A protein surface that mixes oily and acidic side chains poses two chemical problems at once. A binder must fit the nonpolar groups closely enough to displace water, yet leave every nearby carboxylate either solvated or paired. The site considered here, on an ankyrin repeat protein from Megamimivirinae, is such a surface, and the binder is a nanobody. All structures and binding effects described are predicted by computation; none is a laboratory measurement.

Target sequence: MSQIEIYYYQRKNTDCEIYSFIYSLKHYVKIYSYVTNEKLCDQYVIEHLDDVFKRFNNDDNPLYQKDLQKKVKKYHTHTSMSVDDIIKIDDMYFLVTDFGFEVIDLDKFEY

Starting nanobody: QVQLQESGGGVVGPGGSLRLACAFSGRTLSIASIAWFRQTPGEERDFVAAIWGLTGSTSYGDFVEGRFTITRDNAKNTVNLQMNFLKPEDTADYYCAARGYRFSGEPYDYWGQGTQVTVSS

Computed backbone of the complex, before any changes:
Amino acid sequence: MSQIEIYYYQRKNTDCEIYSFIYSLKHYVKIYSYVTNEKLCDQYVIEHLDDVFKRFNNDDNPLYQKDLQKKVKKYHTHTSMSVDDIIKIDDMYFLVTDFGFEVIDLDKFEY
Amino acid sequence: QVQLQESGGGVVGPGGSLRLACAFSGRTLSIASIAWFRQTPGEERDFVAAIWGLTGSTSYGDFVEGRFTITRDNAKNTVNLQMNFLKPEDTADYYCAARGYRFSGEPYDYWGQGTQVTVSS
Repeated sequence: MSQIEIYYYQRKNTDCEIYSFIYSLKHYVKIYSYVTNEKLCDQYVIEHLDDVFKRFNNDDNPLYQKDLQKKVKKYHTHTSMSVDDIIKIDDMYFLVTDFGFEVIDLDKFEY
Repeated sequence: QVQLQESGGGVVGPGGSLRLACAFSGRTLSIASIAWFRQTPGEERDFVAAIWGLTGSTSYGDFVEGRFTITRDNAKNTVNLQMNFLKPEDTADYYCAARGYRFSGEPYDYWGQGTQVTVSS
């Protein structure tokens, strides 16, 4: 089983430099989480990242549920997954980019 | 986004060894896996070896038969292919390729220019 957590960027002072934003989860809200049936590794990580991005950008997005929309409003964030959001798979953090995903360097990451 | 450059090719006698290197640059944090392929003129590319950056998992083509070893040096942003016990059948252009964290329908999106390995009697 793999632990999945989804972090959305909170849009405060978004004119700040992107890499200071990458180094701190304090600019993020954990908007959703779940556990997979099987452990994800190698190509299955790639497939899962793609599935998550598609799911959180179509009508099946779980954040459209009434209770989760209240959370979206409470934290002043967004519904559709966007660039600069983060998908965490187990101990790996993946930044959403224009062309896919990038691994976030944990040595530079502030908790 | 990602650039790849092979080096280390050359001419060697049967039973000899060569070490190929694949230097990668650009958006390197987007790279999930790097692989080696080889090709002779008029033939399809043959898979040689692959390594996954996060797990270190490796795989090899059947013809390798334990003779080659793929390794990654994260500090230098290189992937190396140690080739031992070379045979004339190993003569080919060797290419490195990269697979990103992006589902694109093709497993490898970025390719180097290739380096020639010649095993001559």

Numbering runs sequentially along each chain, without an antibody scheme. On the target, a helix presents Ile46 and Leu49, flanked by the acids Asp42, Glu47 and Asp50. Neighboring strands supply Met92, Phe94, Phe101, Glu102 and Val103.

In the starting model, the binder's Tyr101, in CDR3, lies against both helix and strands and forms a backbone hydrogen bond with target Phe101. CDR2 lays Trp52 and Leu54 on the surface and hydrogen-bonds to target Asp42, while Arg27 in CDR1 forms a salt bridge with target Glu102. Each mutant is made from the running best, initially this design, and compared with it.

According to the prediction, G100S in CDR3 makes the binder better at holding the target. The serine only grazes target Ile46, as the glycine does, but binder Phe103 gains contact with that isoleucine. Serine allows fewer backbone conformations than glycine, so it may steady the loop in a useful shape. G100S is carried forward.

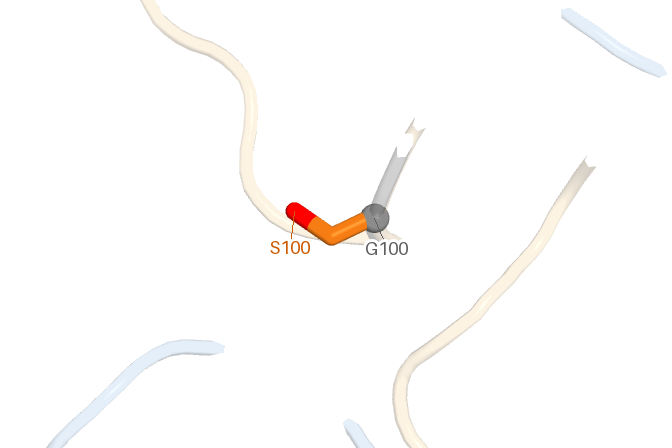
G100S, with no target residue near enough to draw; close-ups show the old side chain in gray, the new in orange and target residues in blue. Each close-up shows one of several predicted models, with close polar atoms joined by dashes; the text counts only contacts that most of the models share.

The binder bearing R99I and F103I, both in CDR3, is predicted to engage the target far less tightly than the running best does. Beforehand, Arg99 rests on target Ile46, and Phe103 on target Ile46, Glu47 and Asp50. The mutant has no reliable bound model, and this result alone cannot separate the loss of a charge from the loss of a ring. The pair is dropped.

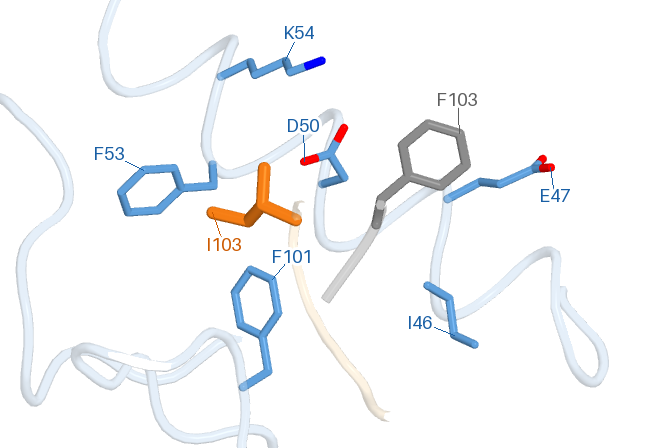
F103I, with target residues including Ile46, Glu47 and Asp50.

With the running best as the baseline, F103I with Y110M, also in CDR3, raises predicted affinity for the target. Ile103 keeps target Glu47 and Asp50 but gives up Ile46, and neither tyrosine nor methionine at 110 makes lasting contact. The contacts do not explain the gain, and neither substitution can claim it alone. A ring at 103 seems dispensable, which casts suspicion on R99I in the previous mutant. Both F103I and Y110M join the running best.

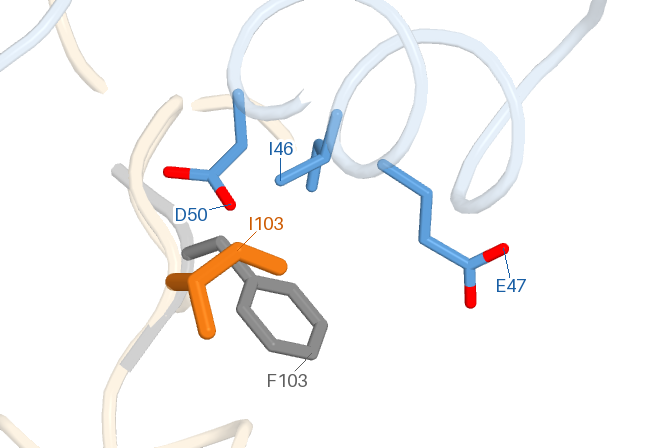
F103I beside target Ile46, Glu47 and Asp50.

The affinity of the mutant with L29I in CDR1 and S100A in CDR3 is estimated to be far lower than that of the running best. Locally, little changes: residue 29 still lies against target Glu102 and keeps its backbone hydrogen bond to target Val103, while residue 100 still brushes target Ile46. Elsewhere, binder Leu54 loses target Phe94. Branching nearer the backbone at 29, or removing the hydroxyl at 100, may shift the loops. Neither is kept.

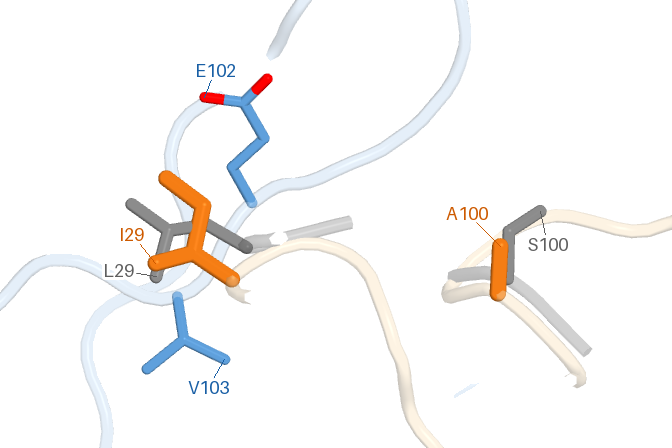
L29I and S100A, with target Glu102 and Val103.

For R27L in CDR1 with Y101F in CDR3, computed binding to the target is much lower. Leucine cannot reproduce the salt bridge from Arg27 to target Glu102. Phenylalanine retains the ring that, in tyrosine, meets target Ile46, Leu49, Phe94, Phe101 and Val103, but lacks the hydroxyl. No dependable complex emerges, and either loss could be responsible.

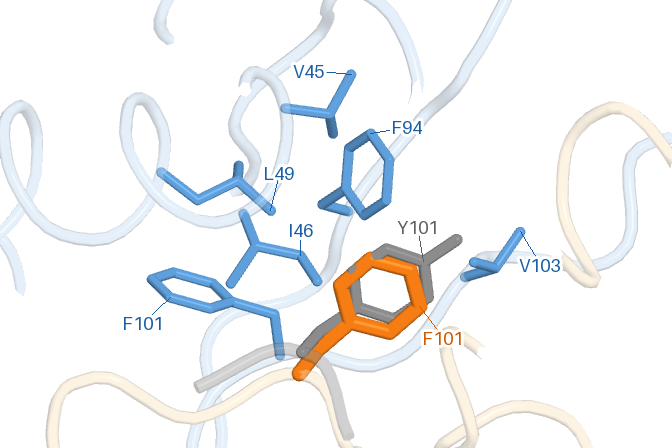
Y101F among target Val45, Ile46, Leu49, Phe94, Phe101 and Val103.

The prediction is that I103L in CDR3 improves the binder's hold on the target. Leucine keeps target Asp50 and trades contact with Glu47 for the nonpolar Ile46. These isomers differ only in where they branch, so the gain plausibly reflects a better fit to the helix. It comes even though binder Tyr101 loses its backbone hydrogen bond to target Phe101. Leu103 enters the running best.

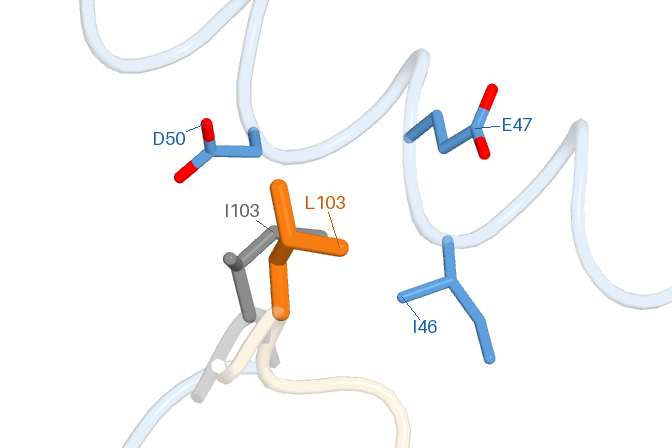
I103L next to target Ile46, Glu47 and Asp50.

The binder bearing S30Y in CDR1 is expected to engage the target much less tightly than the running best does. Ser30 sits just within reach of target Phe101 and Glu102, and with tyrosine there the model finds no convincing placement. A light contact need not mean spare room: the ring may simply be too large. Serine stays.

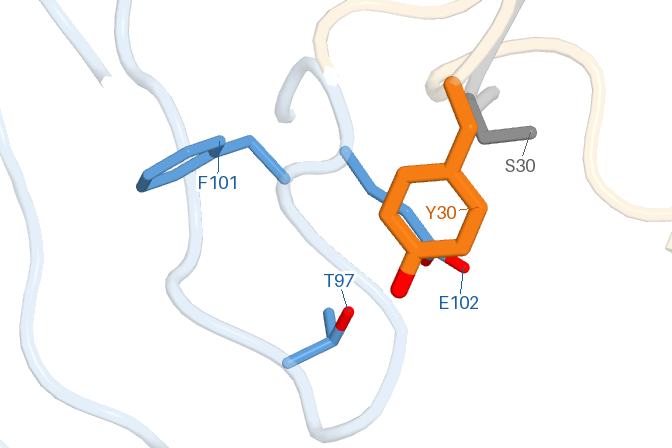
S30Y laid onto the earlier design's pose, near target Thr97, Phe101 and Glu102.

Relative to the running best, R102M in CDR3 sharply lowers predicted affinity. Arg102 only skims target Ile46, Phe99 and Gly100. Methionine settles more firmly against the latter two, but binder Tyr101 comes away from target Ile46. The new packing may pull the loop out of position, and losing a positive charge near an acidic surface could add to the cost. Arginine is retained.

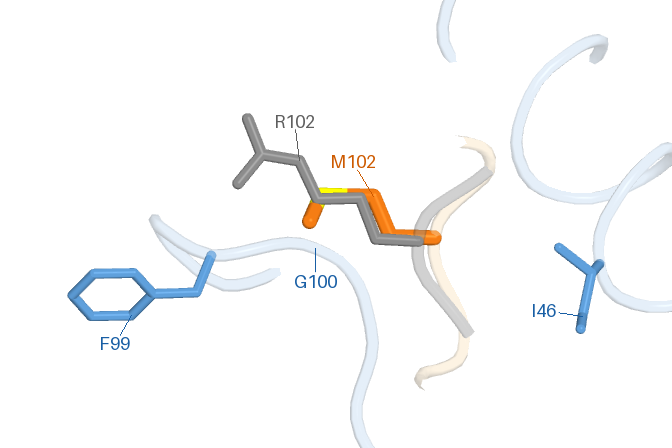
R102M with target Ile46, Phe99 and Gly100.

The L54M mutant's affinity is estimated to be far below that of the running best. In CDR2, Leu54 covers target Met92, Phe94 and Val103, whereas methionine keeps only Met92; binder Leu29 also loses its packing against target Glu102. Both side chains are nonpolar, so shape is the likely issue: a forked leucine can span a patch that an unbranched chain does not. Leucine stays.

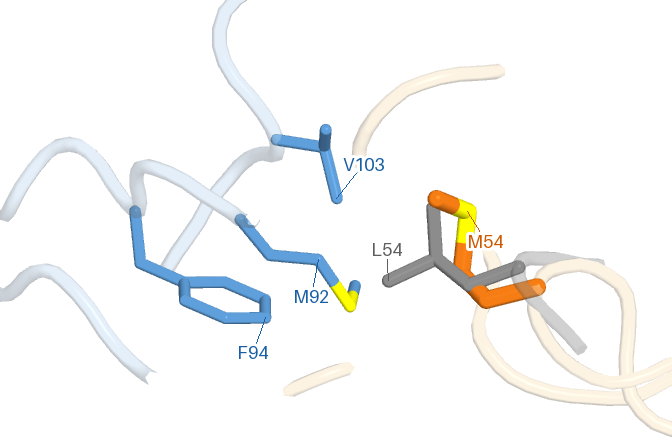
L54M beside target Met92, Phe94 and Val103.

For Y101L with L103K, both in CDR3, predicted binding is much lower. In the running best, Tyr101 contacts target Val45, Ile46, Leu49, Phe94 and Phe101, and Leu103 contacts target Ile46 and Asp50. Leucine offers less surface than tyrosine, and lysine brings a charge close to the isoleucine, though it could in principle pair with the aspartate. With no trustworthy bound structure, the two effects cannot be separated, and both substitutions are discarded.

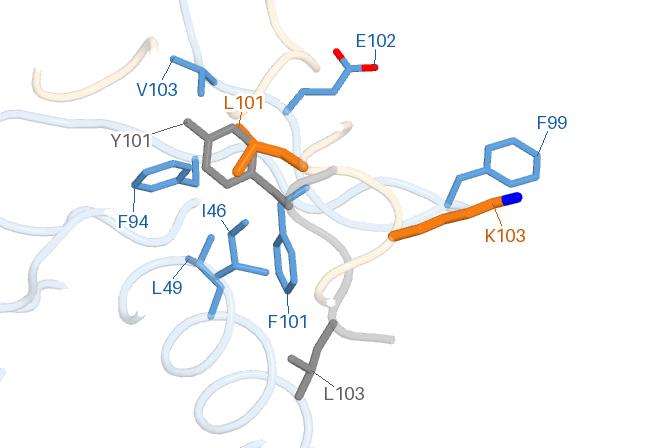
Y101L and L103K, with target residues including Ile46, Leu49, Phe94 and Phe101.

According to the prediction, R99D in CDR3 makes the binder far worse at holding the target. Arg99 leans on target Ile46, and the mutant yields no settled complex. Aspartate is shorter and brings a negative charge toward an already acidic helix. Isoleucine at 99 also appears in an unfavorable mutant, which suggests that arginine's reach, charge or both matter.

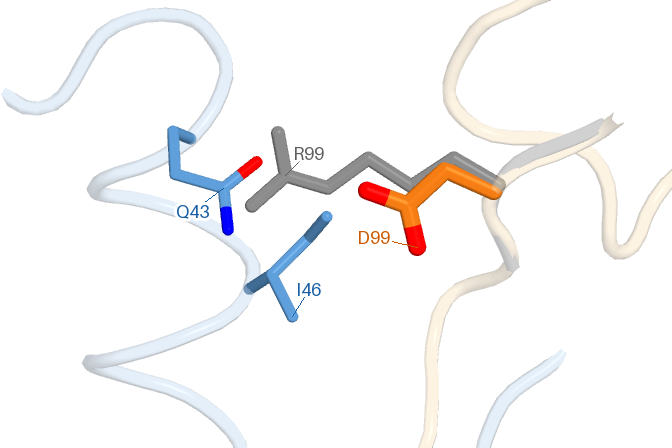
R99D near target Gln43 and Ile46.

The binder bearing A32D in CDR1 is modelled as engaging the target far less tightly than the running best does. The methyl group of Ala32 touches target Ile46, and aspartate leaves no credible binding arrangement. A carboxylate pressed against hydrocarbon would lose water without gaining a partner, a likely reason to keep alanine.

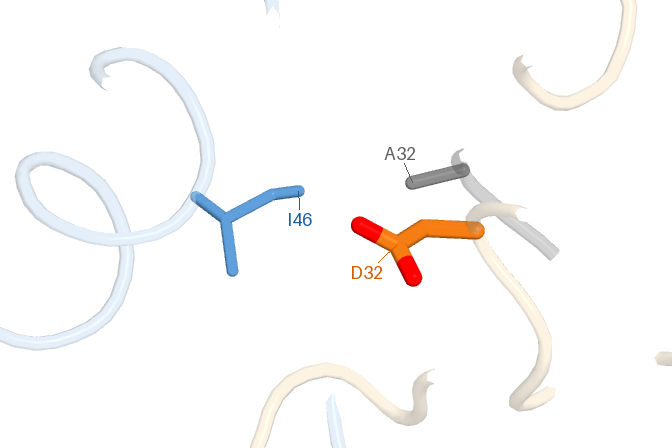
A32D beside target Ile46.

Against the running best, L29A in CDR1 with S57N in CDR2 keeps predicted affinity roughly at baseline. Ala29 preserves both the contact with target Glu102 and the hydrogen bond to target Val103, which uses backbone atoms and needs no long side chain. Asn57 hydrogen-bonds to target Asp42, as serine does. The pair appears tolerated but offers no clear gain, so it is not adopted.

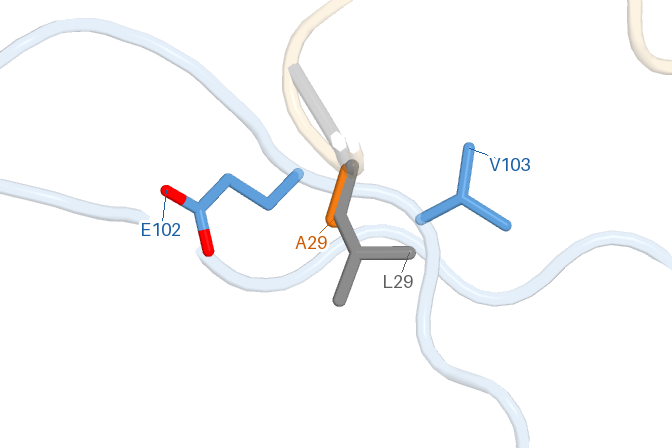
L29A with target Glu102 and Val103.

The Y101A mutant's affinity is estimated to be far lower than that of the running best. This CDR3 substitution strips away the ring that bridges target Val45, Ile46 and Leu49 on the helix to Phe94 and Phe101 on the strands. No reliable complex is predicted, presumably because a methyl group leaves most of that space empty.

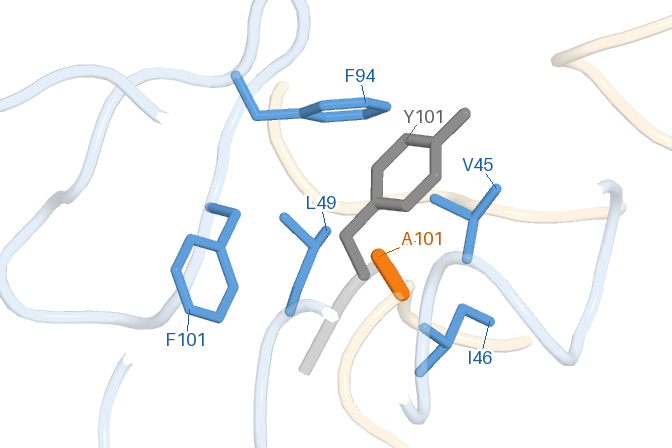
Y101A laid onto the earlier design's pose, among target Val45, Ile46, Leu49, Phe94 and Phe101.

For Y101K, computed binding is much lower, and the binder's placement is uncertain. Lysine has length but no flat face, and it would carry a charge into the nonpolar cluster that tyrosine occupies. The target's acids apparently do not make a cation welcome everywhere.

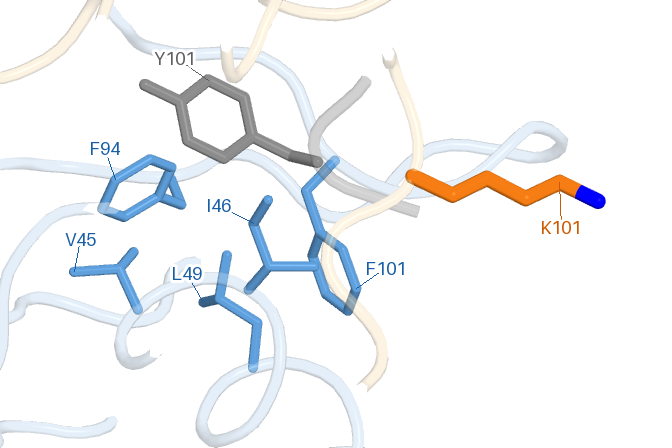
Y101K laid onto the earlier design's pose, facing target Val45, Ile46, Leu49, Phe94 and Phe101.

By prediction, Y101E leaves the binder far worse at holding the target, again without a dependable bound model. Glutamate would bury a negative charge among the same nonpolar residues. Since alanine and both charges all fare badly, the common cause is probably the loss of tyrosine's broad, uncharged surface.

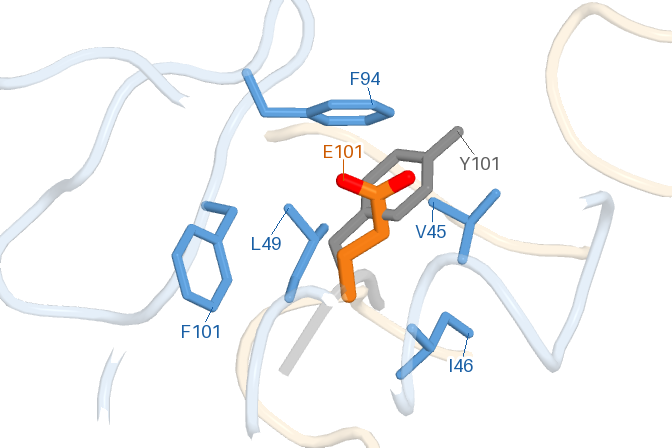
Y101E laid onto the earlier design's pose, facing target Val45, Ile46, Leu49, Phe94 and Phe101.

The best design overall carries G100S, F103L (reached by way of isoleucine) and Y110M, all in CDR3. It is predicted to bind far better than the starting nanobody, and its interface is modelled with confidence.

Final sequence: QVQLQESGGGVVGPGGSLRLACAFSGRTLSIASIAWFRQTPGEERDFVAAIWGLTGSTSYGDFVEGRFTITRDNAKNTVNLQMNFLKPEDTADYYCAARSYRLSGEPYDMWGQGTQVTVSS

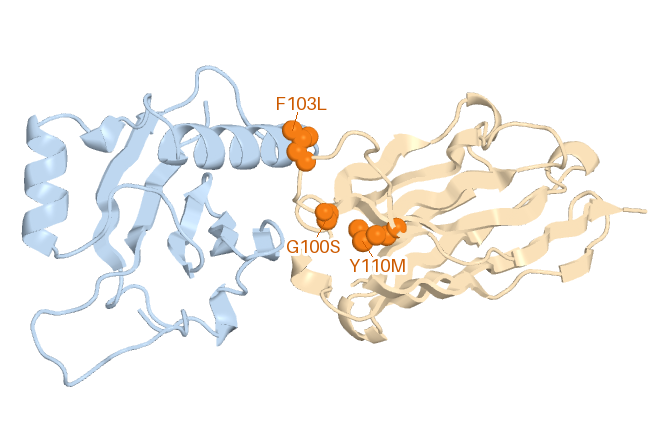
The final complex, with the target in pale blue, the binder in pale orange and side chains that differ from the start as orange spheres.

What the predictions favor against this target is closely fitted nonpolar packing with polar partners around it. At the center, they favor binder Tyr101 between the target's helix and strands, although the need for its hydroxyl is unresolved. Binder Leu54 suits the patch of target Met92, Phe94 and Val103. Around target Ile46, the preferred binder residues are a small Ala32, a long Arg99 and leucine over isoleucine at 103, alongside Trp52, which is never varied. Ser100 and Arg102 seem to support CDR3 despite making little direct contact.

At the edges, the favored model pairs binder Arg27 with target Glu102, the backbone of binder residue 29 with target Val103, and hydrogen-bond donors at binder positions 55 and 57 with target Asp42, though none of these interactions is tested in isolation. The predictions argue against acids at binder positions 32 and 99, a bulky ring at 30, methionine at 54 or 102, and a tiny or charged side chain at 101.